Editing a minibinder against a bacterial N-acetyltransferase domain-containing protein

The target was a bacterial N-acetyltransferase domain-containing protein.

Target sequence: MPLAHHIRFNPRPLEAAKQALPRSCHGVYIEYSDLIVDMGRIVGDGALNFEIVDVAVDPEHQGKGLGRKVMEALMSWLGQQAPVGAYITLIADVPELYEKFGFKTVRPESEGMALIWGSH

Starting binder: MKILSFTKLPDGSFLLAYERGNQQIRYVISKNKVYLDPLFPSLNSPKESPELVEKAAEFASKILGIPKEEILKLFR

Predicted structure:
Amino acid sequence: MPLAHHIRFNPRPLEAAKQALPRSCHGVYIEYSDLIVDMGRIVGDGALNFEIVDVAVDPEHQGKGLGRKVMEALMSWLGQQAPVGAYITLIADVPELYEKFGFKTVRPESEGMALIWGSH
Amino acid sequence: MKILSFTKLPDGSFLLAYERGNQQIRYVISKNKVYLDPLFPSLNSPKESPELVEKAAEFASKILGIPKEEILKLFR
């Protein structure tokens, strides 16, 4: 039985979000009718390691190819700015989207791992 | 549909880009100054498009953590 999926993220702490933006390498937002409906960011050291984070599409606007548009913009920026050989990572909630841009799992050589910090 | 972006530059300033038609309007902003990016010429300056200046200032305010009113002063 399908349940209402509470896939909505918990609101991110406003203070942490304010600190994150000026520390990012690049950020992309799609505006529709003066509302931000899609986003993505690149964090990293600007040279060796980059991570794509916060790729998100407003649920009211899903199904319109917006995740692909954000990824195209992020990959274009990486093509202009990332040195050859830079390591680009992400955690995929929709792997198929990212596979279209050449991303692959790191298995079996390695595992992706994650931890939510500060859970009491 | 419009794409907005920012890029952190090595000196700590930010390159902001805003799509308009087939071109991007780009400017570099920090706490102390705003200017058009000479490497990506624009058909319009920020002072000639009040709506764009307002959007740019709001976007920059979010990135820099500075009140929009202070950012607007940098556009002259």

All structures and changes in binding described here were predicted by computer, with nothing measured at the bench.

The first variant carried M1R, L4R, K8R and F14I. Binder M1 had rested against target I30, Y32, L66 and K69, L4 against target E31, and F14 against target P22, while K8 hydrogen-bonded to target P22 and C25. The variant underperformed the starting design in silico. R4 gained a salt bridge to target E31, but binder K55 lost its own, I14 made no stable contact, and R1 lay near target K64. Charge repulsion and lost packing may have outweighed the gain.

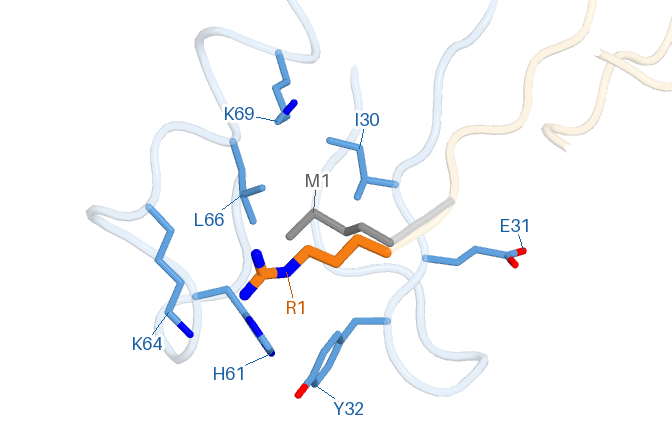
M1R near target I30, Y32, K64 and L66, with the old side chain gray, the new one orange and target residues blue. Dashes in these pictures mark polar contacts in a single prediction; the discussion ignores those that don't recur across predictions.

L4Y and F6L came next, again on the starting design. Binder L4 and F6 had paired their backbones with target Y29 and G27, and F6 also lay against target S24 and H26. This pair underperformed badly in silico. No reliable binding arrangement emerged, so the new contacts were unknown.

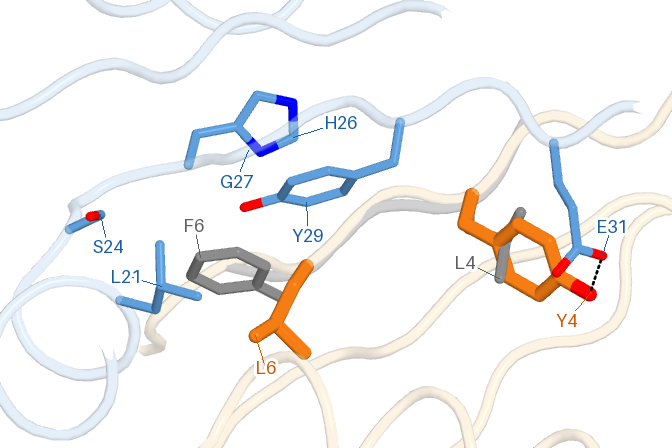
F6L and L4Y beside target H26, G27, Y29 and E31.

Another variant combined F6V, K8F and F59W. Binder F6 and K8 had paired with target G27 and C25, and F59, in the binder's first helix, had leaned on target Y29. In silico, it underperformed the start by a wide margin. The binder could not be placed with confidence, possibly because valine left too much of the space at position 6 empty.

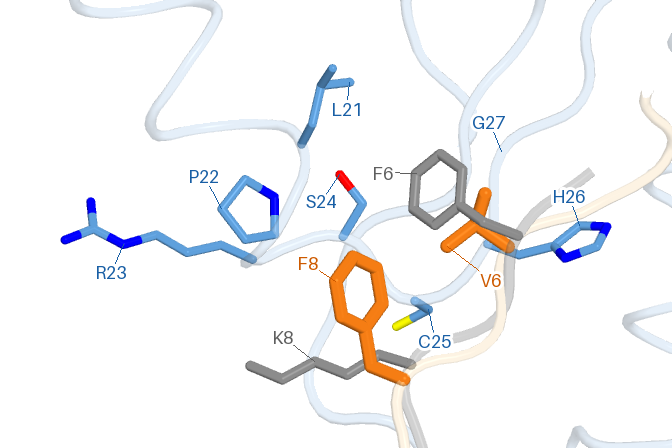
F6V and K8F, overlaid on the earlier pose, along target L21 through G27.

K62E and I63L changed neighbors in that helix. Binder K62 had only grazed target L21, while I63 packed against it. The variant outperformed the start in silico and became the best design so far. L63 kept the contact with target L21, E62 lay against target P2 and L3 and hydrogen-bonded to the L3 backbone, and binder F59 also reached target L3. A carboxylate suits exposed backbone NH groups, so this new hold on the target's N-terminus plausibly helped, although neither edit was tested alone.

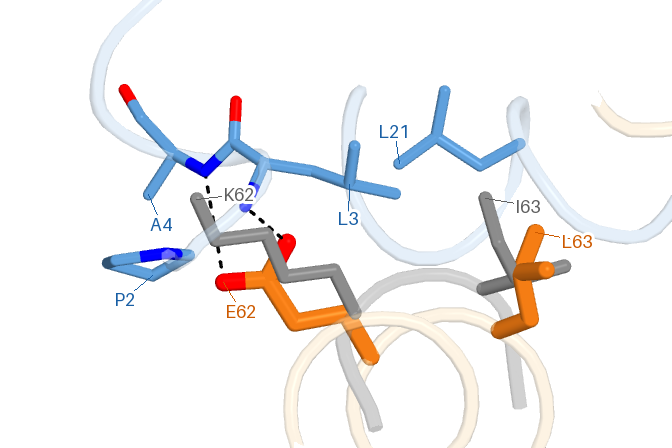
K62E and I63L with target P2, L3, A4 and L21.

Onto that design went L4F, F6W, Y18V and L63R. Binder L4 had touched target E31, Y18 had hydrogen-bonded to it, and both F6 and L63 had met target L21. The result greatly underperformed in silico. The new rings reached further, F4 to target Y29 and W6 to target R41, but V18 had no lasting contact and binder E62 lost its bond to target L3. Those lost hydrogen bonds may have mattered more than the added packing.

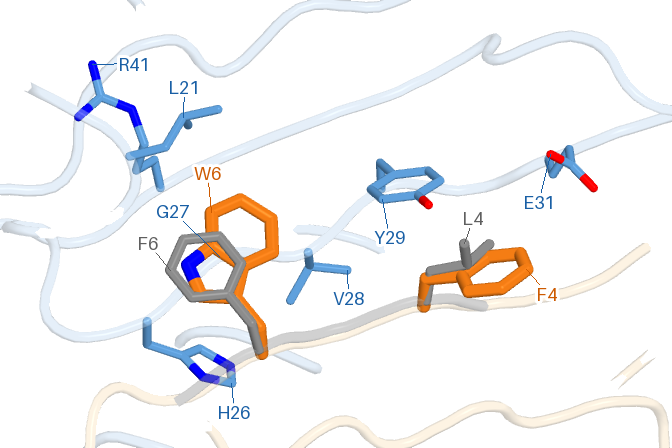
F6W and L4F with target L21, Y29, E31 and R41.

The next edits were S5A, K8T, K55N and E62L. Binder S5 had touched target V28, K55 had formed salt bridges with target E31 and D34, and K8 and E62 had bonded to the target backbone at P22 and L3, respectively. This variant underperformed the best design so far in silico. A5 kept its contact and T8 bonded to target S24 instead, but N55 fell out of contact and L62 offered only packing, on target L3 and L21. The missing polar interactions were a likely cost.

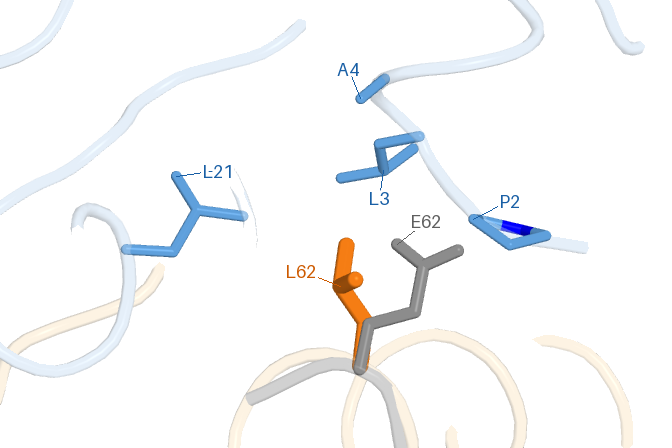
E62L among target P2, L3, A4 and L21.

F6W, L16F and F59D were then tried together. Binder F6 had lain among target L21, S24, H26, G27 and Y29, F59 had touched target L3 and Y29, and L16 had no regular partner on the target. The combination outperformed in silico, and all three edits were carried forward. W6 reached target L3 and hydrogen-bonded to the backbone of target L21, D59 hydrogen-bonded to target Y29, and F16 stayed out of contact. The new bonds may have helped, but F6W had also appeared in a losing variant, so the accompanying edits evidently mattered.

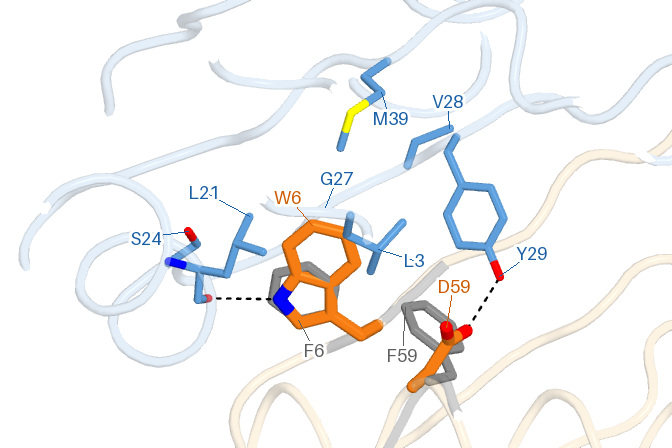
F6W and F59D with target L3, L21, G27 and Y29.

T7Q, D59M and L63I followed. Binder T7 had hydrogen-bonded to target H26 and W77, D59 had bonded to target Y29, and L63 had covered target L21 and P22. Against the new best design so far, this set underperformed heavily in silico. Q7 kept the bond to target W77 but not to H26, M59 scarcely reached target Y29, and I63 missed target P22. Several small losses probably added up.

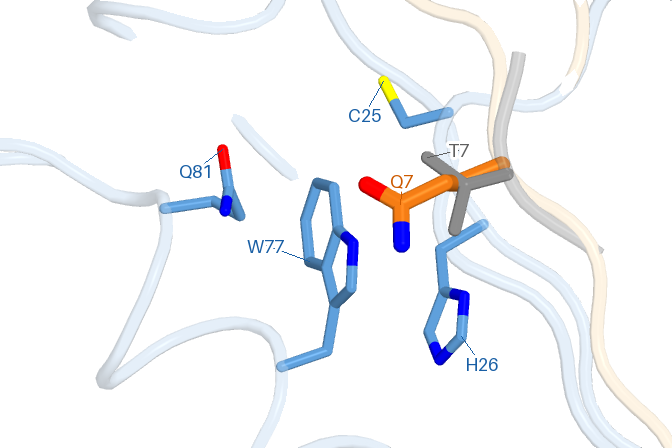
T7Q beside target C25, H26, W77 and Q81.

In the variant with S5D, W6I and Y18F, the edits replaced binder S5, which had touched target V28, W6, which had bonded to target L21, and Y18, which had brushed target Y29. It underperformed severely in silico and gave no dependable complex. Isoleucine has neither a broad ring nor a side-chain hydrogen-bond donor, which may have contributed.

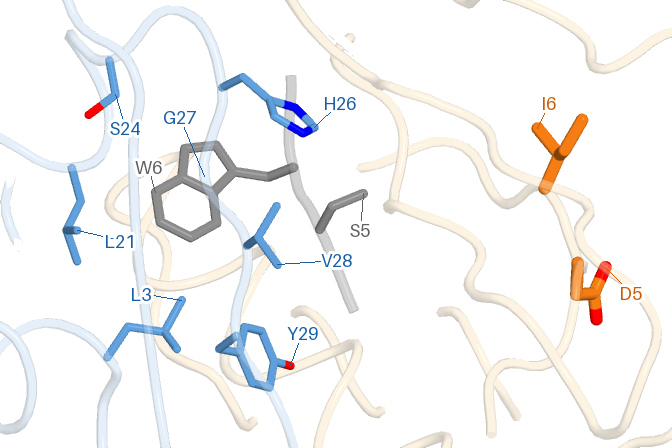
W6I and S5D, overlaid on the earlier pose, near target L21, G27 and V28.

W6I was also combined with D37Y, S45A and D59F. Binder W6 and D59 had hydrogen-bonded to target L21 and Y29, whereas the binder's loop residues D37 and S45 had no consistent contact. In silico, the variant underperformed by a long way. Its placement was uncertain, but the removal of both hydrogen-bonding side chains was one possible cause.

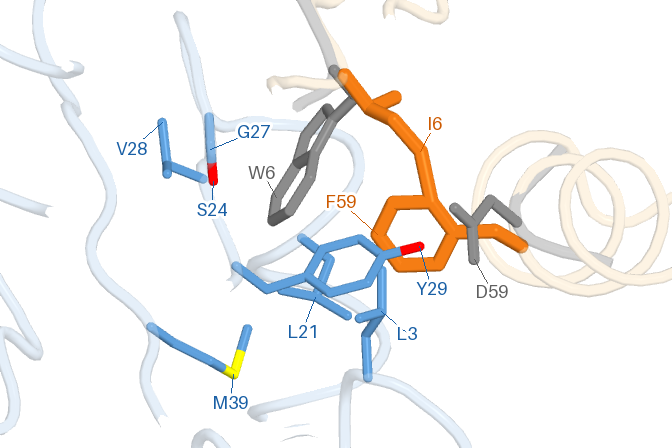
W6I and D59F, superimposed on the earlier pose, with target L3, L21 and Y29.

Next came S5H, K8L and E62V. Binder S5 had rested on target V28, K8 had paired with target C25, and E62 had bonded to the backbone of target L3 and A4. These edits underperformed sharply in silico. H5 added contact with target H26 and L8 preserved the pairing, but V62 merely touched target L3, and binder W6 lost its bond to target L21. As with E62L, a nonpolar side chain seemed a poor substitute for glutamate.

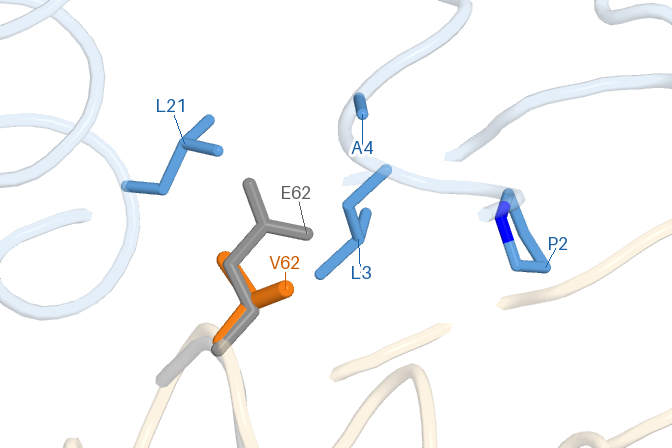
E62V near target P2, L3, A4 and L21.

K2E, K55E and E62H altered the binder's charges. Binder K2 had paired its backbone with target E31, K55 had formed a salt bridge with the same residue, and E62 had held the target's N-terminal segment. The variant strongly underperformed in silico. E2 kept the pairing but put a negative charge near target E31, the salt bridge vanished, and H62 touched only the target's M1. Repulsion and the lost N-terminal bonds were both plausible reasons.

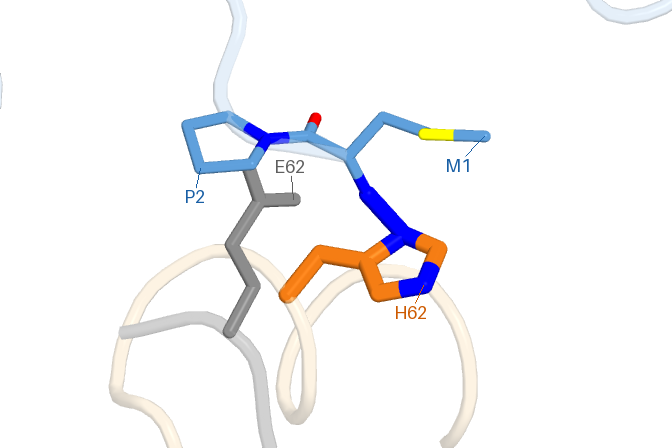
E62H with target M1 and P2, the old binder overlaid on the new pose.

Another set was L4Y, W6L and L63F. Binder L4 had lain against target Y29 and E31, W6 against target L3, L21 and G27, and L63 against target L21 and P22. It underperformed by a large margin in silico, and its contacts could not be trusted. The earlier variant with tyrosine at 4 and leucine at 6 had fared similarly, which cast suspicion on that pair without separating the two.

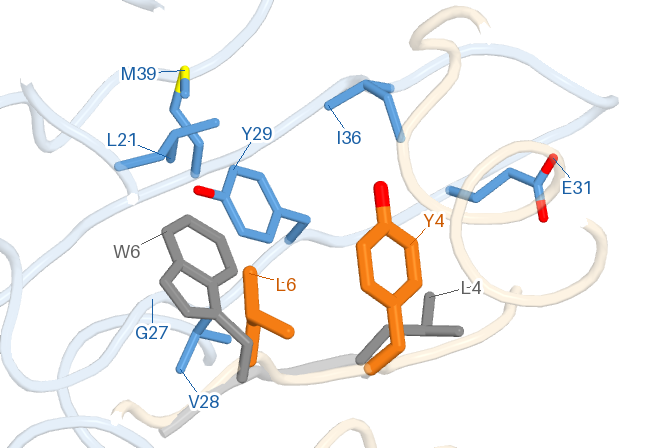
W6L and L4Y with target L21, G27, Y29 and E31.

I3W, L4T and K8Y all fell in the binder's first strand. Binder I3 had skimmed target V28, Y29, I30 and A73, while L4 and K8 had paired with target Y29 and C25. In silico, this variant greatly underperformed. W3 settled against target V28, I30 and K69 and both backbone pairings survived, but T4 lost leucine's packing on target Y29 and E31, and binder D59 lost its hydrogen bond. Strand pairing alone was apparently not enough.

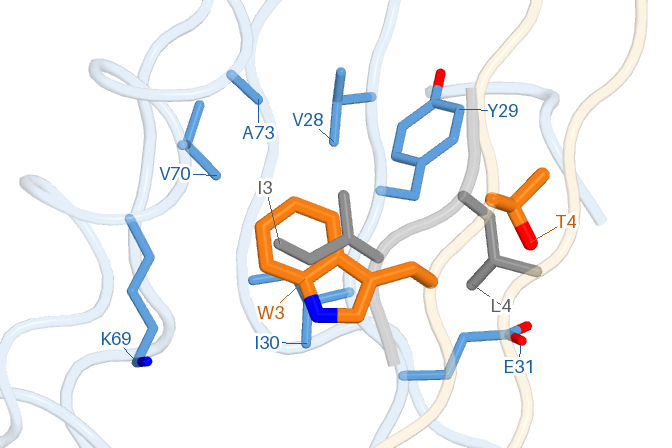
I3W and L4T along target V28 through E31 and near K69.

I3Q, L4P, K8Q and F14S edited the same three positions, along with binder F14, which had rested on target P22. The variant underperformed drastically in silico, with no convincing bound structure. Proline lacks the backbone NH used in strand pairing, so L4P was a reasonable suspect, though not an isolated one.

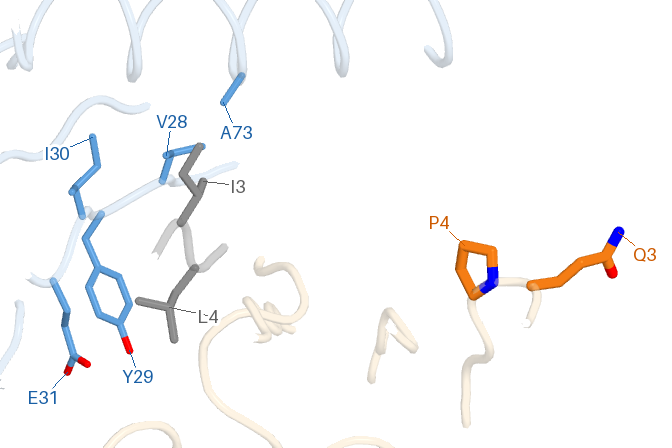
L4P and I3Q, overlaid on the earlier pose, along target V28 through E31.

K2L, W6N and T7H came next. Binder K2 had paired with target E31, W6 had touched target L3 and L21, and T7 had hydrogen-bonded to target H26 and W77. The result badly underperformed in silico. L2 added packing on target E31, but N6 made only hydrogen bonds, to target H26 and G27, and H7 touched threonine's partners without bonding to them. Position 6 seemed to need bulk as well as polarity.

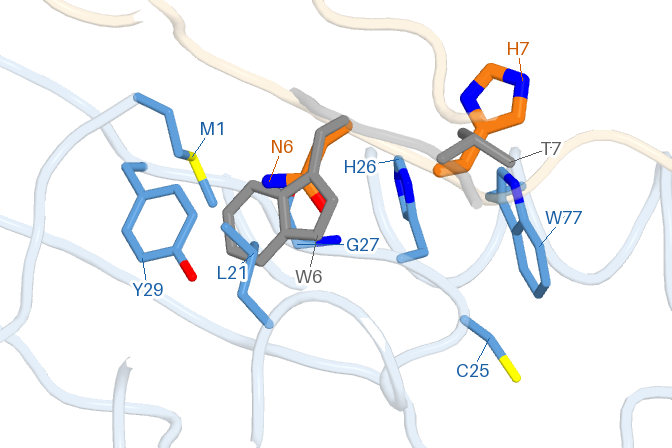
W6N and T7H with target L21, H26, G27 and W77.

A further variant joined W6I with S13A and L63K. Binder W6 and L63 had both met target L21, while S13 had no persistent contact. It underperformed heavily in silico. No clear binding mode was found, perhaps because the edits removed nonpolar surface around target L21 and brought a charge beside it.

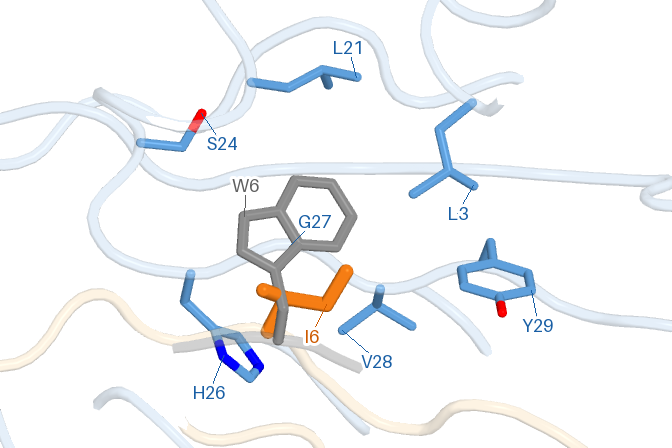
W6I, superimposed on the earlier pose, among target L3, L21, G27 and Y29.

R26F, D59F and L63K left position 6 alone. Binder D59 had bonded to target Y29, L63 had touched target L21 and P22, and R26 had no stable partner on the target. In silico, the variant underperformed severely, and its position on the target was unresolved. Since earlier designs had accommodated F59, the lysine or the R26F edit seemed more suspect, but no contacts were available to decide.

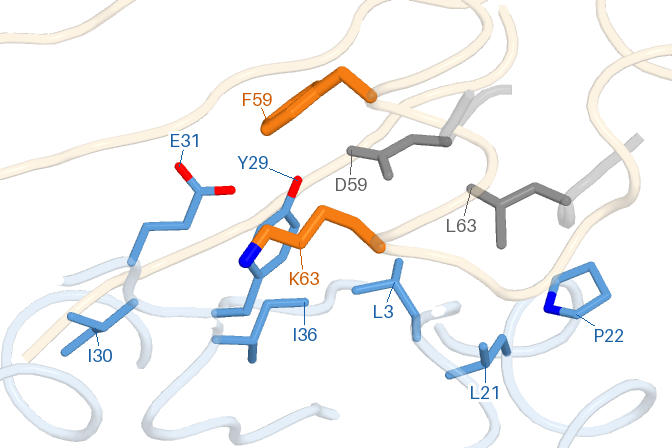
L63K and D59F, overlaid on the earlier pose, with target L3, L21, P22 and Y29.

K2M, W6Y, E48D and R76E were then made together. Binder K2 had paired with target E31, W6 had touched target L3, L21 and G27, and the binder's loop residues E48 and R76 had no lasting contact. This variant outperformed the best design so far in silico, and its edits were kept. Y6 retained the bond to the backbone of target L21 and extended its packing to target S24, H26 and Y29. M2 kept the pairing, and D48 and E76 stayed out of contact. Binder K8 regained its bond to target P22, while D59 lost its bond to target Y29 and touched target L3. Tyrosine's fit was the most visible explanation, although the other edits could have contributed.

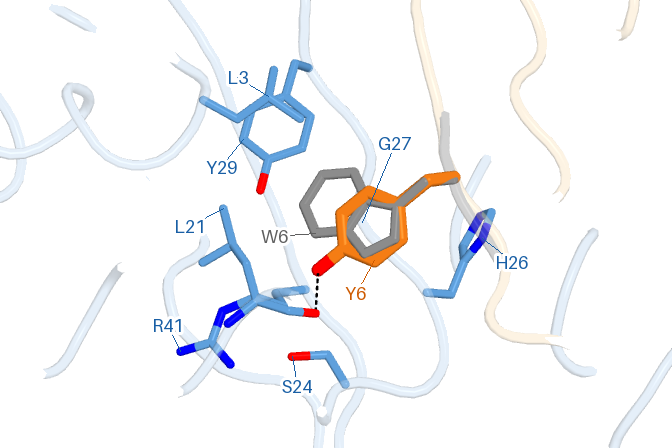
W6Y among target L3, L21, S24, H26, G27 and Y29.

That variant was the best overall and far outperformed the starting design in silico. It differed from the start by K2M, F6Y, L16F, E48D, F59D, K62E, I63L and R76E.

Final binder: MMILSYTKLPDGSFLFAYERGNQQIRYVISKNKVYLDPLFPSLNSPKDSPELVEKAAEDASELLGIPKEEILKLFE

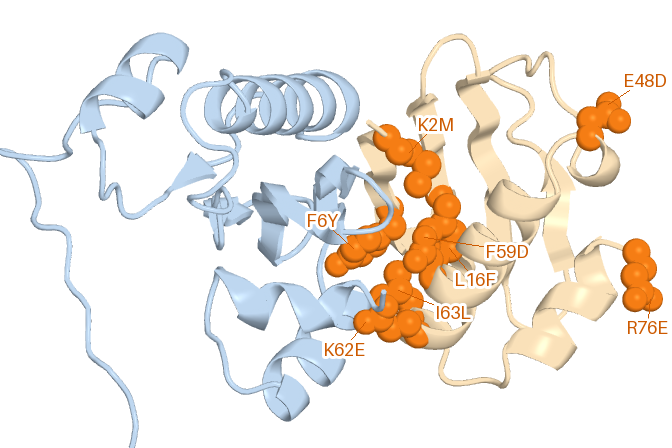
The whole final complex, with the target pale blue, the binder pale orange and side chains that differ from the start as orange spheres.

Taken together, the predictions favored a binder whose first strand paired, through positions 2, 4, 6 and 8, with the backbone of target E31, Y29, G27 and C25. Binder position 6 called for an aromatic ring, ideally one able to hydrogen-bond to the backbone of target L21, as tyrosine and tryptophan could. Around it, the favored designs kept leucine at 4 against target Y29 and E31, threonine at 7 bonded to target H26 and W77, and nonpolar residues at 1 and 14 against target I30 and P22. From the helix, they supplied lysine at 55 for target E31, glutamate at 62 for the target's N-terminal backbone, and leucine at 63 for target L21 and P22. Aspartate suited position 59, although its hydrogen bond was dispensable.

The predictions disfavored variants with a nonaromatic residue at binder position 6, proline in the pairing strand, added negative charge near target E31, a replacement for glutamate at 62, or a positive charge at 63. Because every variant carried several edits, each of these preferences remained an inference from combinations.